A tyrosine on a β-strand is the landmark of this site on a DUF1659 domain-containing protein from Lactobacillus. The strand offers backbone hydrogen bonds, and nearby helical residues present a largely nonpolar surface.

The target sequence is: MAFEKLSQSVQFNYVNEGKYGKNGKTREYKNVKFDAGADQLLTVGGALSNLMGDELGKATLITKHAIKKD

The starting binder, a nanobody of 122 residues, is: DVQLVESGGGSVQAGGSLRLSCAASGRTSSINIMAWFRQAPGKEREFVVAILLSSGKASYADSVKGRFTISVDNAKDTVYLQMNSLKPEDTAVYYCAAFVIDKSENGLYLYWGLGTQVTVSS

Co-folded model of the target and the binder:
């Protein structure tokens, strides 16, 4: 049994208690390239933080796989 | 649904200038943010600048502030990067990116161009 990577996205959680409450706001970026590094993704999240004015809290990488019989 | 094509790359001497263009096609009215990233050989892709199309607000990496300027055409489907006072350290493949915000979800789609080479000789 083998996994075949189908798609990848990243979720950034942004912190602004007055605006979003204690749970923050999660934004998801689809179409993340399979070779994207963690530093590259955090850099994108940080750039968006600076542009939009919301502090970046945490980031989560989501990868979807097909399970192949052989 | 968004295609990005960069142009304007080339070779220049240190202290010189180049202007990069990124033409967006497809669902361009959905684009909220356009950005430039760059990748030097053996390094990870790094942020250069982003612009919020609705307001024109831009954010620059510290390494390029005062030297690089992002601008957008009147149709808001082409962005430009004016690069002045170029240094050998600016040598990289420059990538255009577009961010599309899904207002009904917590989603933001990220699209990349194929890149254009910029080489700065000392």
């Amino acid at each position: 049994m083998a996994f075949e990577k189908l798609s990848q996205s990243v979720q950034f959680n942004y912190v602004n208690e007055g605006k979003y409450g204690k749970n923050g706001k999660t934004r998801e970026y689809k179409n993340v390239k399979f070779d994207a590094g963690a530093d590259q993704l955090l850099t994108v999240g940080g750039a968006l933080s600076n542009l939009m004015g919301d502090e970046l809290g945490k980031a989560t990488l989501i990868t979807k796989h097909a399970i192949k019989k052989d | 649904d968004v295609q990005l094509v960069e142009s304007g790359g080339g070779s220049v001497q240190a202290g010189g200038s180049l202007r990069l263009s990124c033409a967006a096609s497809g669902r361009t009215s959905s684009i909220n943010i356009m950005a430039w990233f760059r990748q030097a050989p053996g390094k990870e892709r790094e942020f250069v600048v982003a612009i919020l199309l609705s307001s024109g607000k831009a954010s620059y990496a510290d390494s390029v502030k005062g030297r690089f300027t992002i601008s957008v055409d009147n149709a808001k489907d082409t962005v430009y990067l004016q690069m002045n006072s170029l240094k050998p350290e600016d040598t990289a493949v420059y990538y255009c990116a577009a961010f599309v915000i899904d207002k009904s979800e917590n989603g933001l789609y990220l699209y990349w161009g194929l890149g254009t080479q910029v080489t700065v000789s000392s």

Numbering runs sequentially along each chain, not by an antibody scheme. All structures and binding outcomes here are model predictions, and none is an experimental measurement.

At the outset, the binder's CDR3 pairs with the strand around target Y29, its framework rests against target Q40, T43, V44 and A47, and CDR1 and CDR2 meet target L51. Each trial mutates the best design so far and is compared with it.

Trial 1 makes F99V in CDR3, where the phenylalanine lies against target L48. Computed binding goes down. The variant has no reliable pose, but valine may be too short to reach the helix.

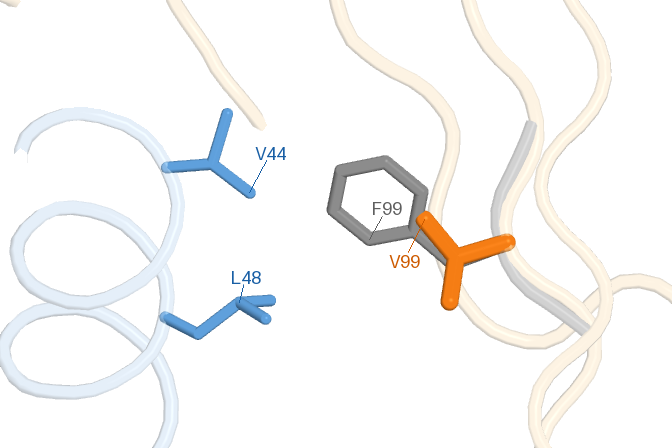
F99V is overlaid on the earlier pose near target V44 and L48, with the old side chain gray, the new one orange and target residues blue. In every panel, a dashed line is a polar contact in that particular model; only those that persist from model to model count as bonds in the text.

Trial 2, Y109Q, replaces a CDR3 tyrosine that rests on target K30. Predicted binding is stronger, and the mutation is kept. Glutamine retains that contact, while the framework gains contacts with target K33, Q40 and V44, suggesting a small resettling of the binder.

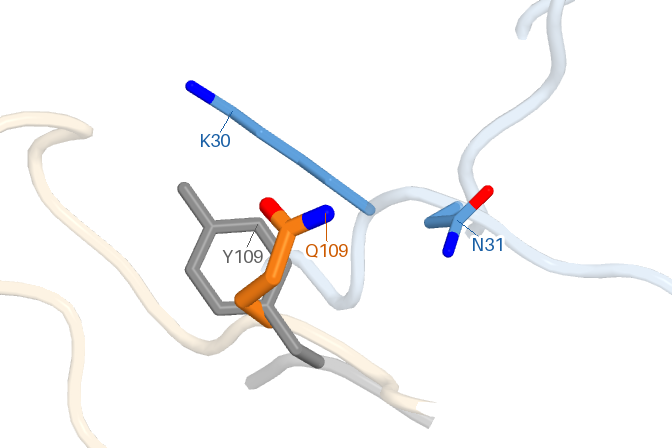
Y109Q is shown with target K30 and N31.

Trial 3 combines L52G+E105M. In CDR2, L52 touches target L51, while E105 in CDR3 has no stable partner. The pair is predicted to be harmful and yields no dependable pose. Losing the leucine's nonpolar contact is a plausible cause, though the mutations cannot be separated.

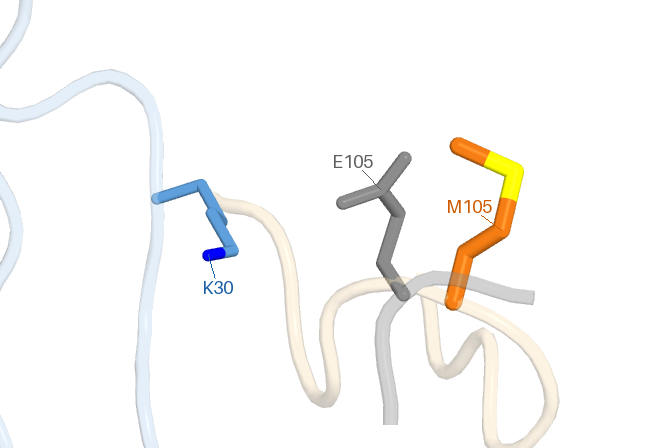
E105M is shown with target K30.

In trial 4, F99Y adds a hydroxyl to a ring that now contacts target Y29 and L48. The result is a predicted loss, with the pose left uncertain. A polar group may be awkward in these nonpolar surroundings.

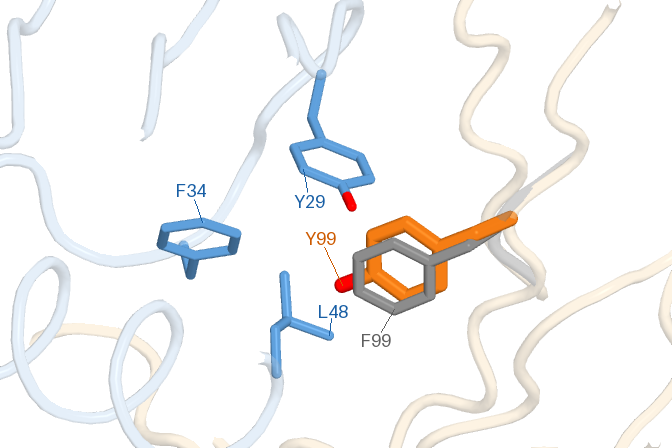
F99Y is overlaid on the earlier pose near target Y29, F34 and L48.

Trial 5 tests L110D. This CDR3 leucine nestles among target Y29, N31, V32 and F34, and its backbone hydrogen-bonds to target K30 and N31. Computed binding falls sharply, and no convincing pose remains. Burying a carboxylate there would probably cost favorable contacts with water while offering little in return.

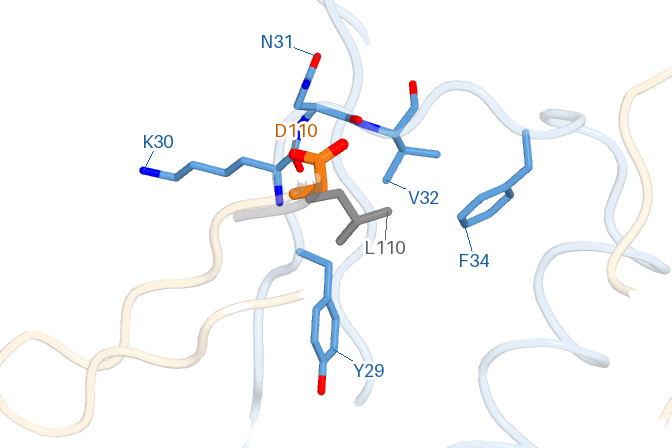
L110D is overlaid on the earlier pose with target Y29, K30, N31, V32 and F34.

Trial 6, A58F+L110V, changes the same leucine and a CDR2 alanine that only grazes target N50 and L51. Predicted binding is weaker. With no trustworthy pose, either an underfilled space at 110 or crowding at 58 could be responsible.

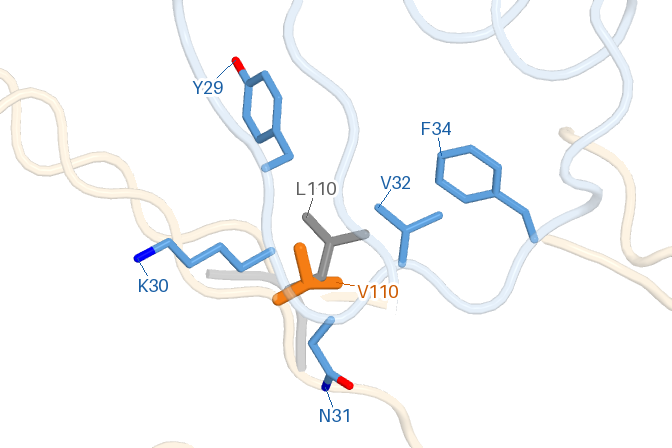
L110V is overlaid on the earlier pose with target Y29, K30, N31, V32 and F34.

Trial 7 makes L52V, shortening the side chain that meets target L51. A large predicted loss follows, and the binder cannot be placed with confidence. Since valine is also nonpolar, leucine's particular shape seems to matter.

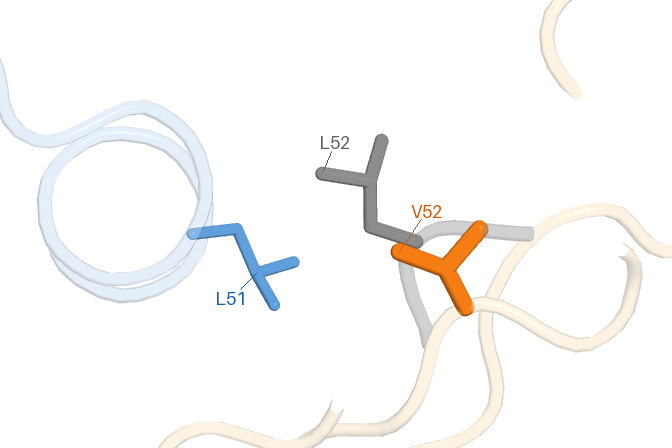
L52V is shown with target L51.

Trial 8 introduces S59W in CDR2, where serine sits against target A47, N50 and L51 and hydrogen-bonds to N50. The mutation is predicted to be harmful. No clear pose emerges, but tryptophan is probably too bulky for so close an approach to the helix.

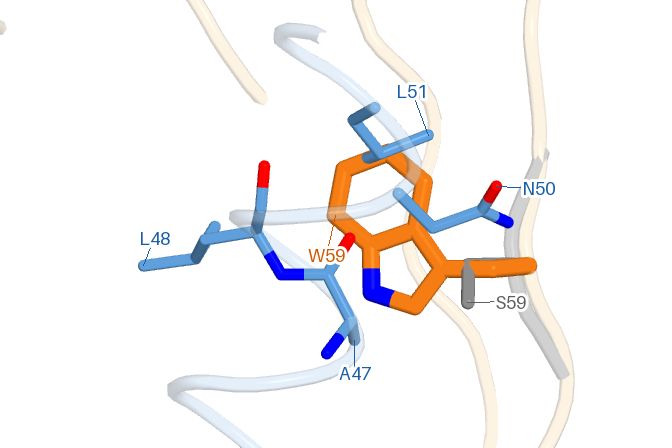
S59W is overlaid on the earlier pose with target A47, L48, N50 and L51.

Trial 9, V100P, alters a CDR3 valine with no lasting target contact. Computed binding goes up greatly, and the mutation is carried forward. Proline packs against target Y29, and binder I33, F99 and N106 gain contacts with target L48, V44 and K30, respectively. Its ring suits an aromatic face, and its restricted backbone may hold the loop in a useful shape.

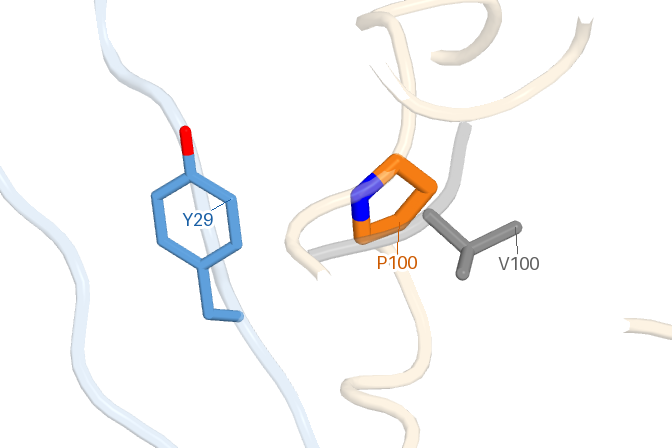
V100P is shown with target Y29.

Trial 10 pairs I51L+L52F in CDR2. The binder's I51 brushes target L51, and its L52 rests on that same residue. Predicted binding is much weaker. Phenylalanine keeps the contact, but position 51 loses its own, and binder F99 leaves target L48. One or both mutations may disturb how the binder sits on the helix.

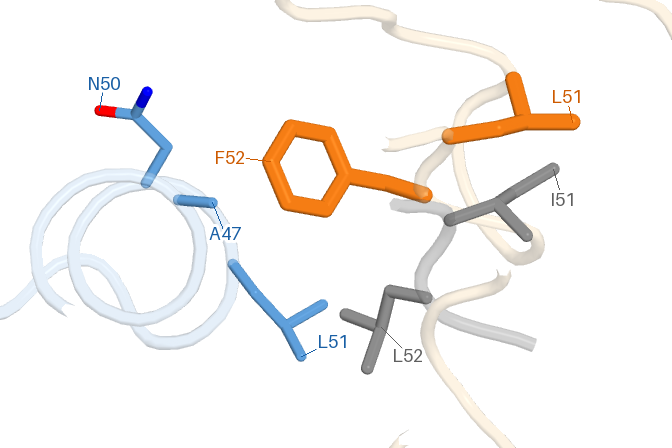
I51L+L52F is shown with target A47, N50 and L51.

Trial 11 makes L108Q+L110W in CDR3. L108 touches target Y29 and pairs with the backbone of target E28 and K30, while L110 lies among target Y29, V32 and F34. The predicted loss is large. The backbone bonds survive, but tryptophan contacts target V44 in place of F34, and binder L52, F99 and P100 each lose a contact. The bulky ring may displace its neighbors, although L108Q could contribute.

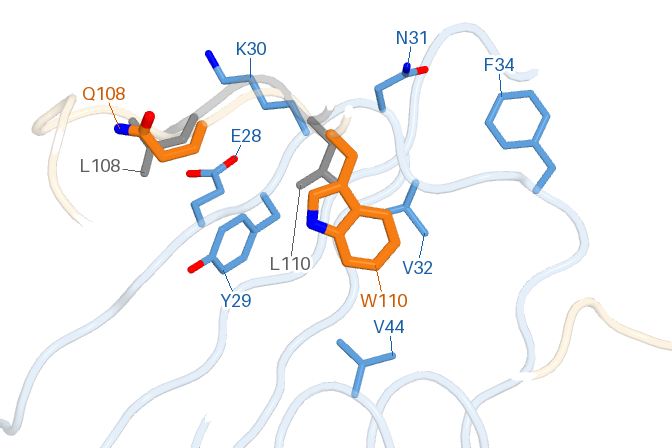
L108Q+L110W is shown with target E28, Y29, K30, N31, V32, F34 and V44.

Trial 12, S55G+Q109Y, changes a CDR2 serine with no regular partner and the glutamine now resting on target N31. Together they bring a predicted gain, and both are kept. Glycine makes no steady contact, whereas the restored tyrosine touches and hydrogen-bonds to target N31. Binder L108 and L110 also gain contacts along the strand. Tyrosine may fit differently with P100 present, but the gain cannot be assigned to either mutation.

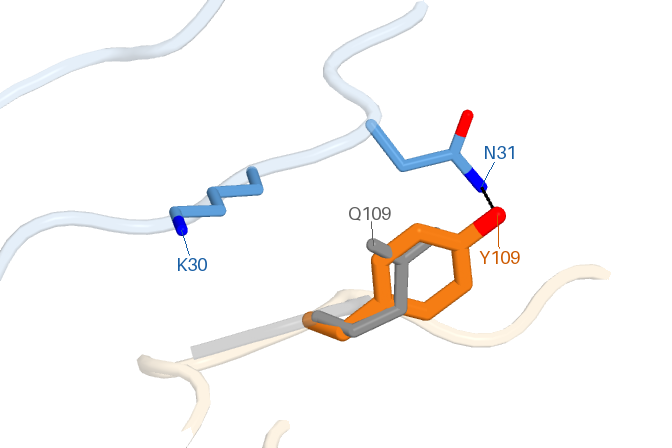
Q109Y is shown with target K30 and N31.

Trial 13 applies L110D to this newer design, in which the leucine again contacts target Y29, N31, V32 and F34. Computed binding drops steeply, leaving no reliable pose. The intervening mutations apparently do not make this spot hospitable to charge.

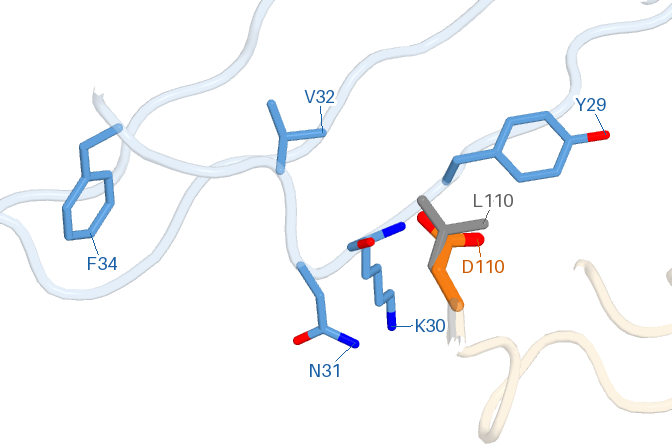
L110D is shown with target Y29, K30, N31, V32 and F34.

Trial 14 combines N106G+L110N, changing that leucine and a CDR3 asparagine whose backbone bonds to target K30. The pair is predicted to be very harmful. Glycine preserves its bond, but N110 touches only target Y29 and loses its backbone bonds. Binder F99, P100 and D102 shed contacts, while I101 gains one with target M52. Polarity at 110 is the likelier cause, though it is not isolated here.

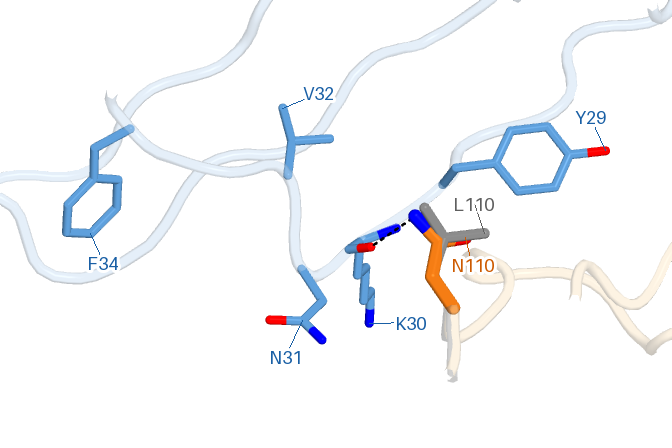
L110N is shown with target Y29, K30, N31, V32 and F34.

Trial 15 tests L52P, at a leucine that by now only skims target L51. Predicted binding is far weaker. Proline does pack against that residue, but framework F37 and E44 lose contact with target F34 and A36. The local contact does not explain the result, so leucine may also support the shape of CDR2.

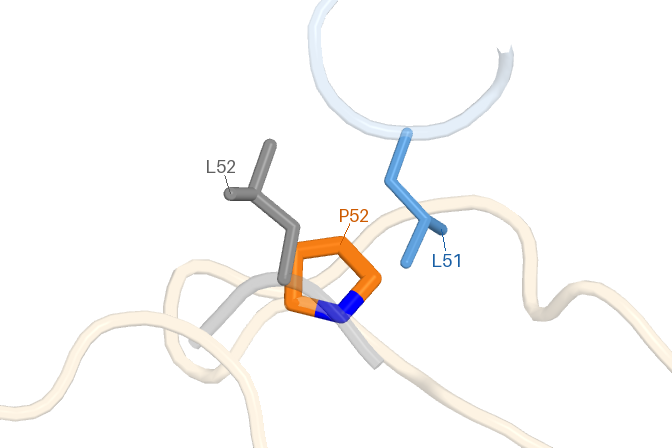
L52P is shown with target L51.

Trial 16 makes F99Y+Y109I. F99 touches target Y29, V44 and L48, and Y109 hydrogen-bonds to target N31. Computed binding declines. Y99 loses target V44, isoleucine rests on target K30 without the hydrogen bond, and framework contacts shift toward target D35 and G37. F99Y alone gave a predicted loss earlier, but both mutations may contribute.

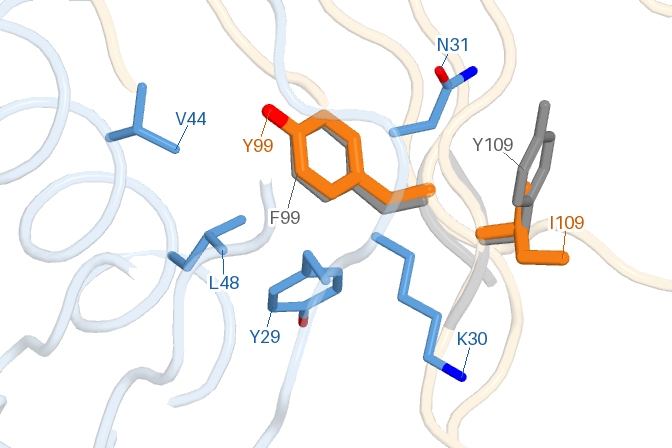
F99Y+Y109I is shown with target Y29, K30, N31, V44 and L48.

Trial 17, N106S, replaces the asparagine whose backbone bonds to target K30. It is predicted to be harmless, with essentially no change, and is not kept. The bond disappears, as does the close approach of binder E44 to the like-charged target D39. These effects may be minor or may cancel.

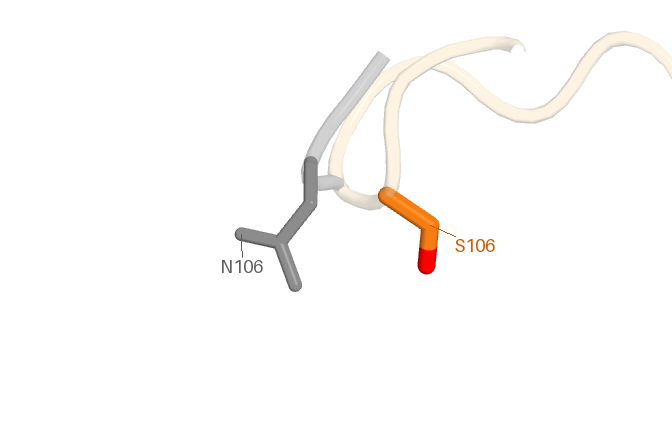
N106S is shown with no target residue close enough to draw.

Trial 18 makes P100M, replacing the proline that lies against target Y29. The outcome is a large predicted loss. Methionine finds no steady contact and the pose shifts, costing framework contacts with target F34, A36 and Q40, although binder K57 gains a bond to the backbone of target L51. As with valine, a nonpolar side chain seems insufficient without proline's ring.

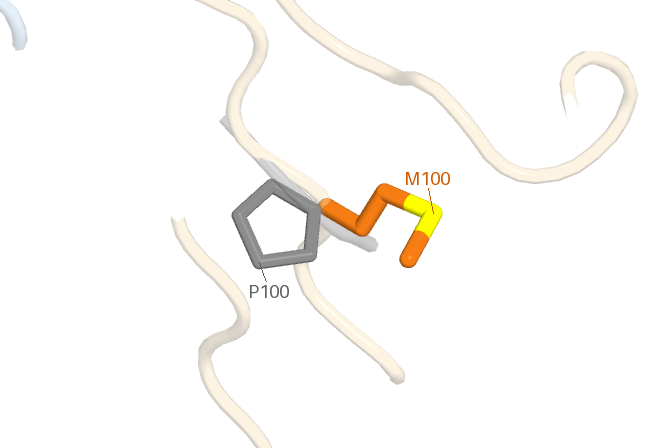
P100M is shown with the old binder overlaid on the new pose and no target residue close enough to draw.

Trial 19 tests F99T at the ring spanning target Y29, V44 and L48. Predicted binding weakens. Threonine scarcely reaches target Y29, and binder I33, F37 and E44 lose contacts. New polar bonds from binder Q39 and R45 to target D35 apparently cannot replace the lost packing.

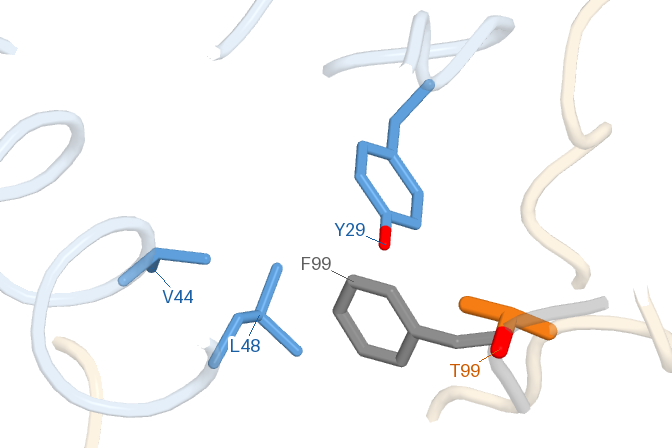
F99T is shown with target Y29, V44 and L48.

The best design overall comes from trial 12. It differs from the start by S55G+V100P, since position 109 has returned to tyrosine. Its predicted binding is much stronger, and its interface is modelled with confidence.

The final sequence is: DVQLVESGGGSVQAGGSLRLSCAASGRTSSINIMAWFRQAPGKEREFVVAILLSGGKASYADSVKGRFTISVDNAKDTVYLQMNSLKPEDTAVYYCAAFPIDKSENGLYLYWGLGTQVTVSS

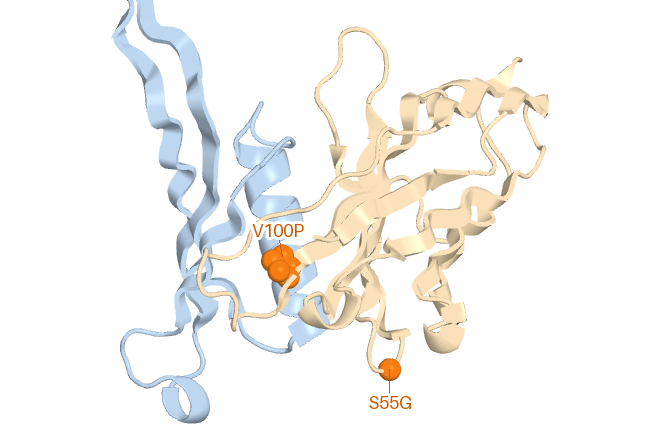
The final complex shows the target in pale blue, the binder in pale orange and side chains that differ from the start as orange spheres.

The predictions favor a binder that pairs with the target's strand while covering the nonpolar surface beside it. Binder positions 108 and 110 supply backbone bonds to target E28, K30 and N31, with leucine at 110 fitting among target Y29, V32 and F34. Phenylalanine at 99 bridges target Y29, V44 and L48, and proline at 100, the largest predicted gain, rests on target Y29. Along the helix, the preferred binder residues are leucine at 52 and a small, hydrogen-bonding serine at 59. Framework F37, F47 and W112 complete the modelled packing, though none was varied.

Position 109 accommodates glutamine or tyrosine depending on context, and 106 tolerates serine. The predictions argue against charge at 110, a smaller or hydroxylated residue at 99, bulk at 59, and replacing L52 or P100. Polar, shorter and larger residues at 110 are also suspect, although each was tested only alongside another mutation.